User: The target is a ferredoxin from a Candidatus Woesearchaeota archaeon: MTEHEHEAVQQPVQGQKPEHKEESAPVAGKRYKVIFERPGCIGAAACAAVAPQFWEIVSDGKADLTGAKRLQNNEIHELEIDEKDLAVMKDAAEACPVTVIHIEDKKTGKRII

The starting antibody Fv, VH and VL: VH: QVQLTESGPGLVAPSQSLSITCTVSGFSDTDHRVHWVRQPPGKGLEWLVVILYSGSAFYNSALKSRLSISKDNSKSQVFLKMNSLQTDDTAMYYCARDSHLLYWGQGTTLTVSS VL: DIELTQSPATLSVTPGDSVSLSCRASQSIYKVLHWYQQKSHESPRLLIKYASELESGIPSRFSGSGSGTDFTLSINSVETEDFGMYFCQQNLTLSLTFGGGTKLEIK

Structure prediction before any mutation:
């Protein structure tokens, strides 16, 4: 894709709060945490095909996780989800050919995928 | 130990529909997807469809209009339907598991003939 | 759709020979390429995953290499049980494809 570069350059965010795109609200009580390692994304779009409510391929050719907290200068996306979304998010993680989507069970502390 | 077993009608007339079942025993904690793949006699492998953990499905684009897939988790079964059969749909039909197709059933033969 | 082209279509060899089978993708698939063996009247068996990772239980005379568009399966010192069909397969996208196959046969 092209030079849709606007946003990868949100680096001057010196504050504690990324300014970014919208912060994802902190969510207490949701059992699962989705972790997306964006630098490894090759833009295969399987995640967006499987779970378009959560994943979108954006102008730099990589995926964004909708509603996620964006950490480390947009390199890590984290989103907490509850049980009703686990199946579809697990599908997206399984479909990723480069294994950059992970899910942790916060109750047990274990990596599901 | 994951095992897959296909079952189907064997012989079907042209223009009718195929219904075949994959029964899955054993369980993989990390990948639950099931694929269907067919192989005409003496020819190569043709991927047909995958059904994912949640029930979402993705089809071979050339065959999409004739295929549907579903599953029944309580019976550990995956069902493939193919409409408007023709003689060139004659093939061995396999179900297989995982993204890199580690586990395969033994296949079930479909013959489409009048 | 991503096309996979295997060559040669048939390879006739004597046991003990070393051989290489080619698979070429119509666009980059990175290393998301897998190799299968199919013997007569059997289901396919996974040999190599992700271009070069040998599957558990597969003899070390099998190896894979390549990335992007050009991939190779190598068999060092072919044994009689190695004769059969070999297929490559990509799953970079949810529309999986197989190559047309290479038949390895005894000369």

Where do they meet?

Reply: The site combines helical residues, including V50, A87, K90, D91, E94 and A95, with loop residues such as I42, A44 and P97. Target residues have no prefix, while H: and L: mark the antibody's heavy and light chains, each numbered sequentially. All structures and outcomes here are computed predictions, with no binding measurements behind them. Each design is built on, and compared with, the incumbent, the best so far.

User: H:L52, in CDR-H2, rests against V50 and D91. What does H:L52V do?

Reply: Predicted binding is sharply reduced, and no reliable pose emerges. Valine is also nonpolar but is shorter, so it may fail to span the two target residues.

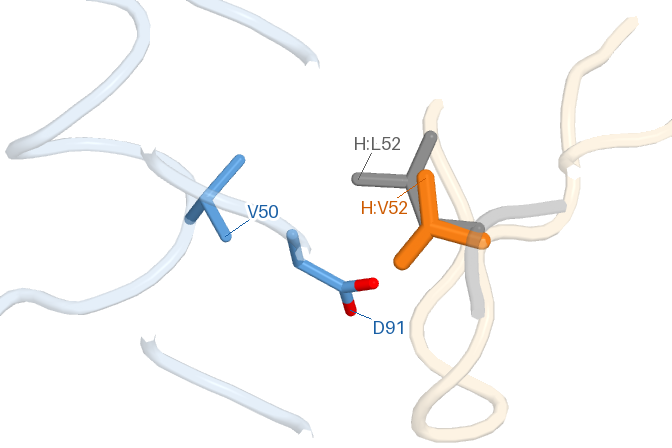
H:L52V near V50 and D91, laid onto the earlier pose, with the old side chain gray, the new one orange and target residues blue. Throughout, dashed lines are the polar contacts of just the one model drawn; the discussion ignores those that don't recur across predictions.

User: Nearby H:S54 touches A87 and hydrogen-bonds to D91 through both backbone and side chain. What about H:S54V?

Reply: This is predicted to impair binding severely, leaving the pose uncertain. Valine has no hydroxyl to offer the carboxylate of D91, and its branch may crowd the loop.

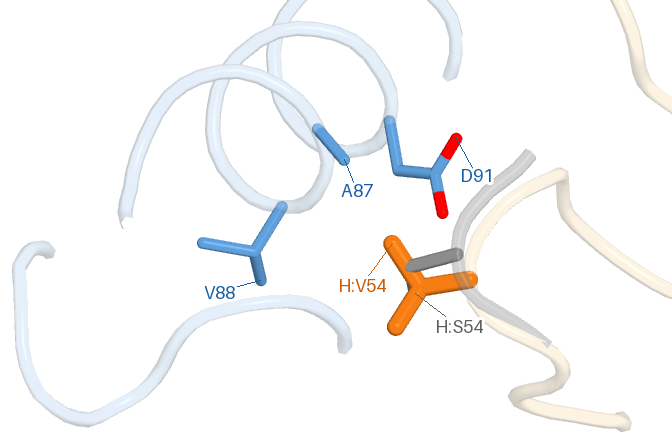
H:S54V with A87, V88 and D91.

User: H:Y53 lies against A87, its backbone bonded to D91, while L:Y30 in CDR-L1 touches I42. How does H:Y53R with L:Y30F fare?

Reply: Predicted binding is reduced. There is no trustworthy pose to explain why, and either the lost heavy-chain ring or the lost light-chain hydroxyl could be responsible.

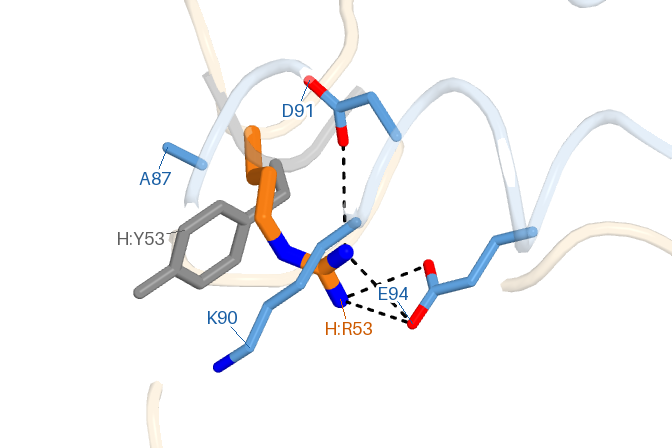
H:Y53R with A87, K90, D91 and E94.

User: And H:Y53Q alone, replacing that same ring beside A87?

Reply: Predicted binding falls steeply, and the placement is again unresolved. Glutamine could still make a backbone bond, so tyrosine's side chain probably matters, perhaps as a broad surface against the helix.

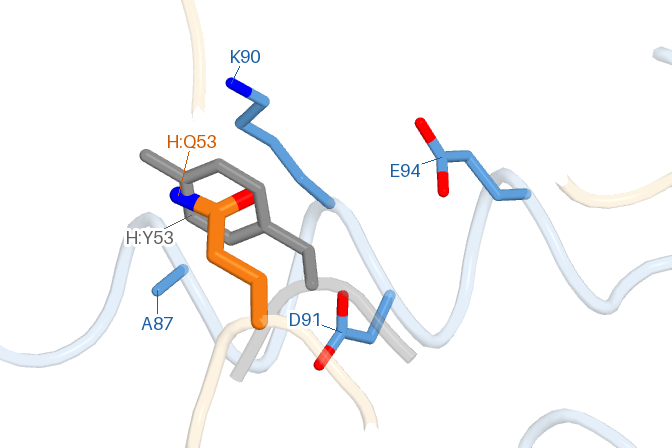
H:Y53Q with A87, K90, D91 and E94.

User: H:S99 in CDR-H3 has no consistent target contact, and L:V32 in CDR-L1 touches P97. What happens with H:S99T plus L:V32I?

Reply: Predicted binding is greatly improved, and this becomes the incumbent. H:T99 still makes no lasting contact, and L:I32 stays against P97. Elsewhere, L:Y30 gains a hydrogen bond to the I42 backbone, and acidic H:D31 is no longer close to E94. Isoleucine may cover the proline better, but neither edit can be credited separately.

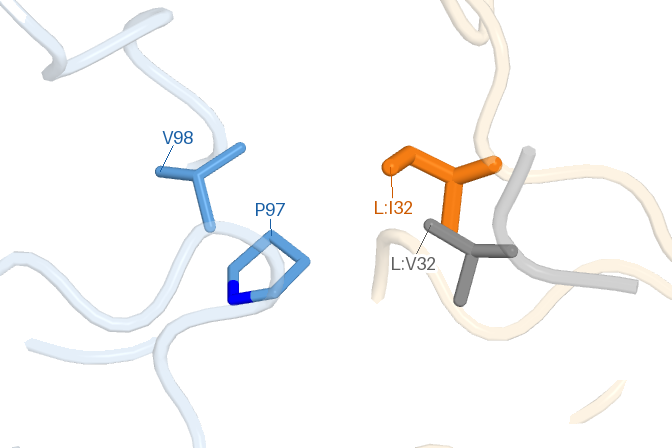
L:V32I with P97 and V98.

User: H:Y53 now touches K90 as well as A87, and both it and H:S54 bond to D91. What about H:Y53V with H:S54G?

Reply: The pair is predicted to impair binding heavily, with no dependable pose. Removing both ring and hydroxyl probably strips away much of this loop's hold on the helix.

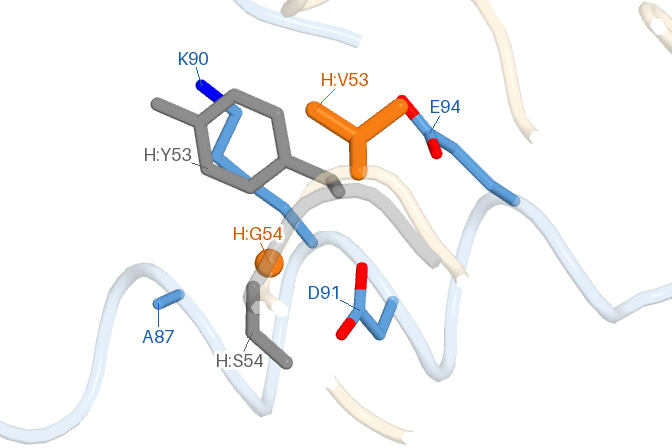
H:Y53V and H:S54G with A87, K90, D91 and E94.

User: In CDR-L3, L:L92 contacts A44 and P97. How does L:L92F do?

Reply: It improves predicted binding and joins the incumbent. The phenylalanine sits against I42 and A44, giving up P97, while L:Y30 loses its bond to the I42 backbone. A larger nonpolar face seems to suit this hydrophobic loop patch.

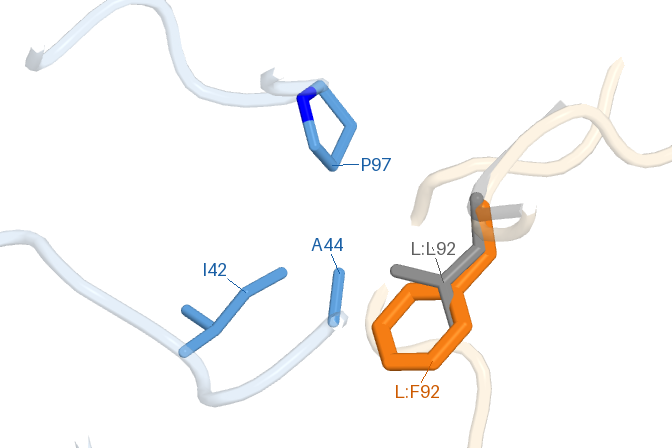
L:L92F with I42, A44 and P97.

User: H:R33 in CDR-H1 now only grazes E94 and A95, and L:N91 in CDR-L3 just brushes P97. What comes of H:R33W with L:N91R?

Reply: Predicted binding is improved, so both edits are carried forward. H:W33 hydrogen-bonds to D91 and lies across D91, E94 and A95. L:R91 bonds to the backbone of E94 and A95, and H:Y53 adds contact with D91 and E94, including a hydrogen bond to E94. Tryptophan combines a broad surface with a donor, while arginine can reach carbonyls at a helix end, so both may contribute.

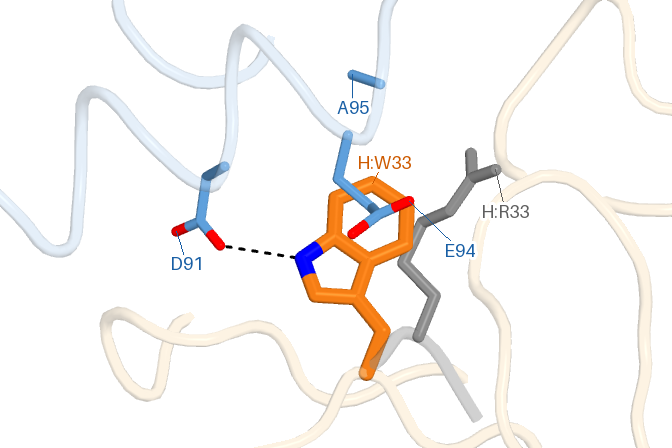
H:R33W with D91, E94 and A95.

User: With L:R91 bonded to the E94 and A95 backbone, what does L:R91Y do?

Reply: Predicted binding is greatly reduced. Tyrosine makes neither bond and only skims P97. H:H100 also loses its hydrogen bonds to E94, although H:T99 gains one and acidic H:D98 is no longer near E94. Arginine's long, positively charged donor probably anchors this region in a way tyrosine cannot.

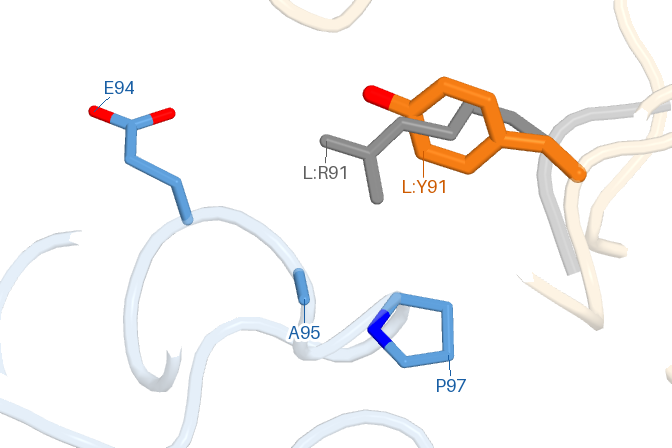
L:R91Y with E94, A95 and P97.

User: H:Y53 spans A87, K90, D91 and E94, whereas H:T99 hardly meets E94. What about H:Y53W with H:T99S?

Reply: Together they are predicted to impair binding. H:W53 keeps A87, K90 and the backbone bond to D91 but loses the hydrogen bond to E94. H:S99 bonds to E94 instead, while H:H100 loses its bond to that residue's backbone. Tyrosine's hydroxyl may be missed, though the serine could also be responsible.

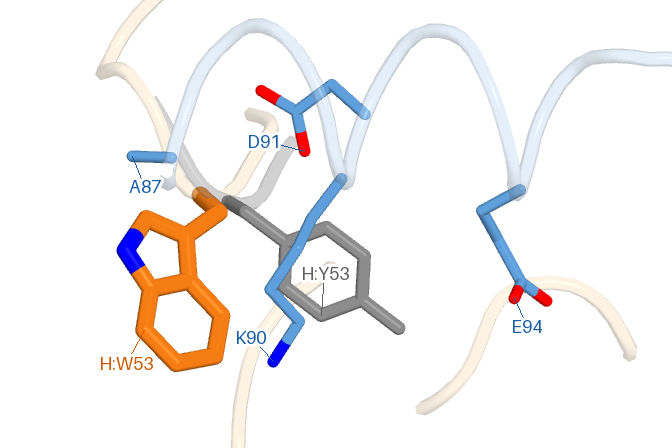
H:Y53W with A87, K90, D91 and E94.

User: From the same tyrosine on the helix and threonine at the edge of E94, how do H:Y53R and H:T99Q fare?

Reply: Predicted binding is reduced. H:R53 forms salt bridges with D91 and E94 but also approaches positively charged K90. H:Q99 touches E94, and H:H100 again loses its bond to the E94 backbone. Repulsion or a disturbed CDR-H3 may outweigh the salt bridges.

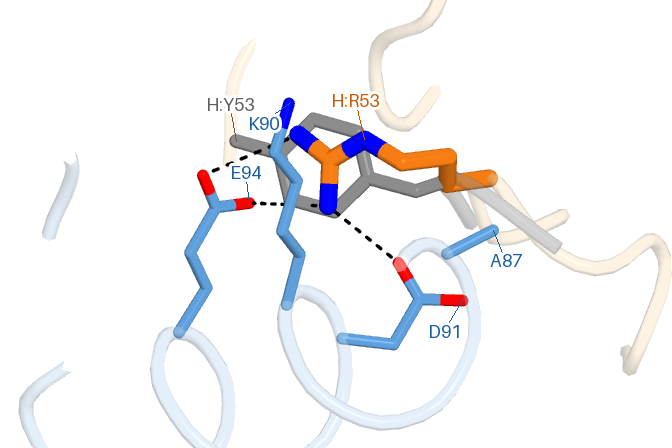
H:Y53R with A87, K90, D91 and E94.

User: What about H:T99V alone, given how little the threonine touches E94?

Reply: It lowers predicted binding. Valine makes fuller contact with E94, but H:H100 loses a hydrogen bond to it. Since valine nearly matches threonine in shape, the hydroxyl may help organize CDR-H3. Serine has one too, so threonine's branch may also count.

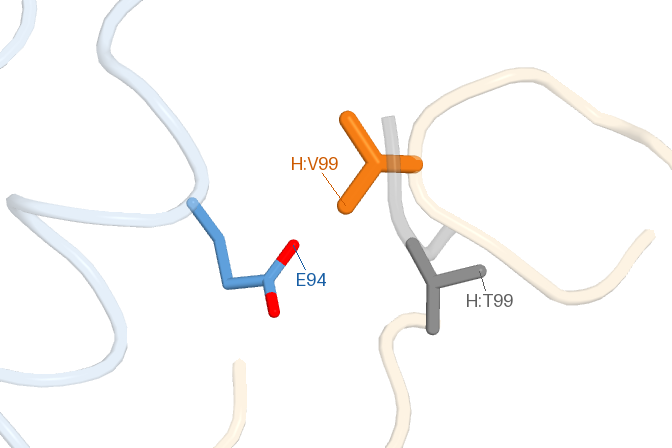
H:T99V with E94, the old binder laid onto the new pose.

User: H:F58 in CDR-H2 touches V50, and L:Y30 touches I42. What follows from H:F58V with L:Y30D?

Reply: Predicted binding is essentially unchanged, and the incumbent stays. H:V58 has no regular contact, while L:D30 still meets I42. Both rings may be dispensable, unless the edits offset each other.

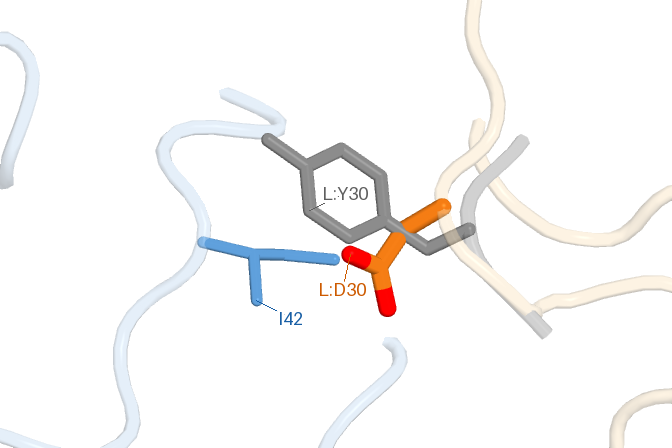
L:Y30D with I42.

User: L:Y50 in CDR-L2 lightly touches P97, and L:F92 covers I42 and A44. How about L:Y50W with L:F92G?

Reply: A large drop in binding is predicted. L:W50 settles against P97 and L:R91 gains a salt bridge to E94, but L:G92 makes no persistent contact, and L:L94 leaves A95. Uncovering the hydrophobic patch is a plausible cause, though the tryptophan could share responsibility.

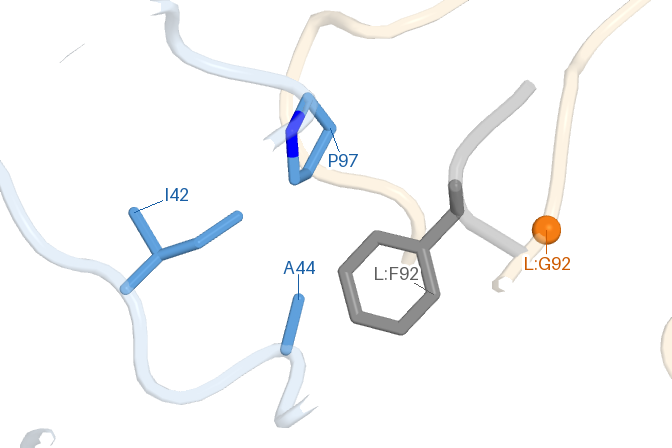
L:F92G with I42, A44 and P97.

User: H:L52 still sits against V50 and D91. What does H:L52K do?

Reply: It is predicted to impair binding substantially. Lysine touches D91 without a salt bridge and loses V50. H:F58 also leaves V50, H:S54 leaves A87, and H:H100 loses its bond to the E94 backbone, though H:T99 gains bonds to E94. Taken with valine, this suggests the position needs both leucine's reach and its nonpolar tip.

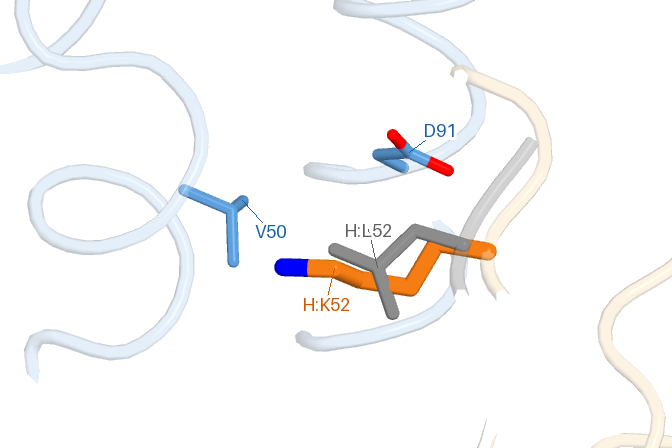
H:L52K with V50 and D91.

User: Which design comes out best?

Reply: The one combining H:R33W, H:S99T, L:V32I, L:N91R and L:L92F. Its predicted binding is greatly improved over the start, and its interface is modelled with confidence.

Its sequence: VH: QVQLTESGPGLVAPSQSLSITCTVSGFSDTDHWVHWVRQPPGKGLEWLVVILYSGSAFYNSALKSRLSISKDNSKSQVFLKMNSLQTDDTAMYYCARDTHLLYWGQGTTLTVSS VL: DIELTQSPATLSVTPGDSVSLSCRASQSIYKILHWYQQKSHESPRLLIKYASELESGIPSRFSGSGSGTDFTLSINSVETEDFGMYFCQQRFTLSLTFGGGTKLEIK

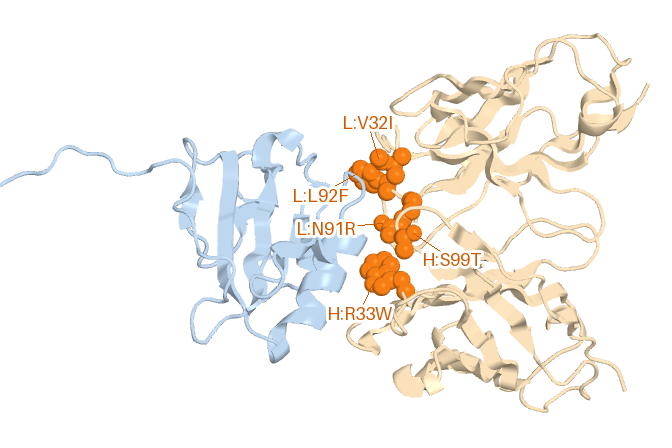
The whole final complex, target pale blue and binder pale orange, with side chains that differ from the start as orange spheres.

User: So what does this target want from a binder?

Reply: The predictions favor hydrogen-bond donors around D91 and E94, flanked by nonpolar cover. CDR-H2 holds the helix with leucine at H:52 reaching V50, tyrosine at H:53 and a small hydroxyl at H:54. Tryptophan at H:33 covers D91 through A95, though its benefit is seen only alongside arginine at L:91. That arginine and H:H100 bond to the backbone around E94, with threonine at H:99 apparently supporting the histidine.

On the loops, the predictions favor phenylalanine at L:92 over I42 and A44, and, less certainly, isoleucine at L:32 against P97. H:58 and L:30 appear more tolerant.

They disfavor shortening or charging H:52, replacing H:Y53, removing the hydroxyl at H:54 or H:99, swapping L:R91 for tyrosine, and probably emptying L:92. An added salt bridge is no guarantee of better predicted binding when existing hydrogen bonds or nonpolar contacts are lost with it.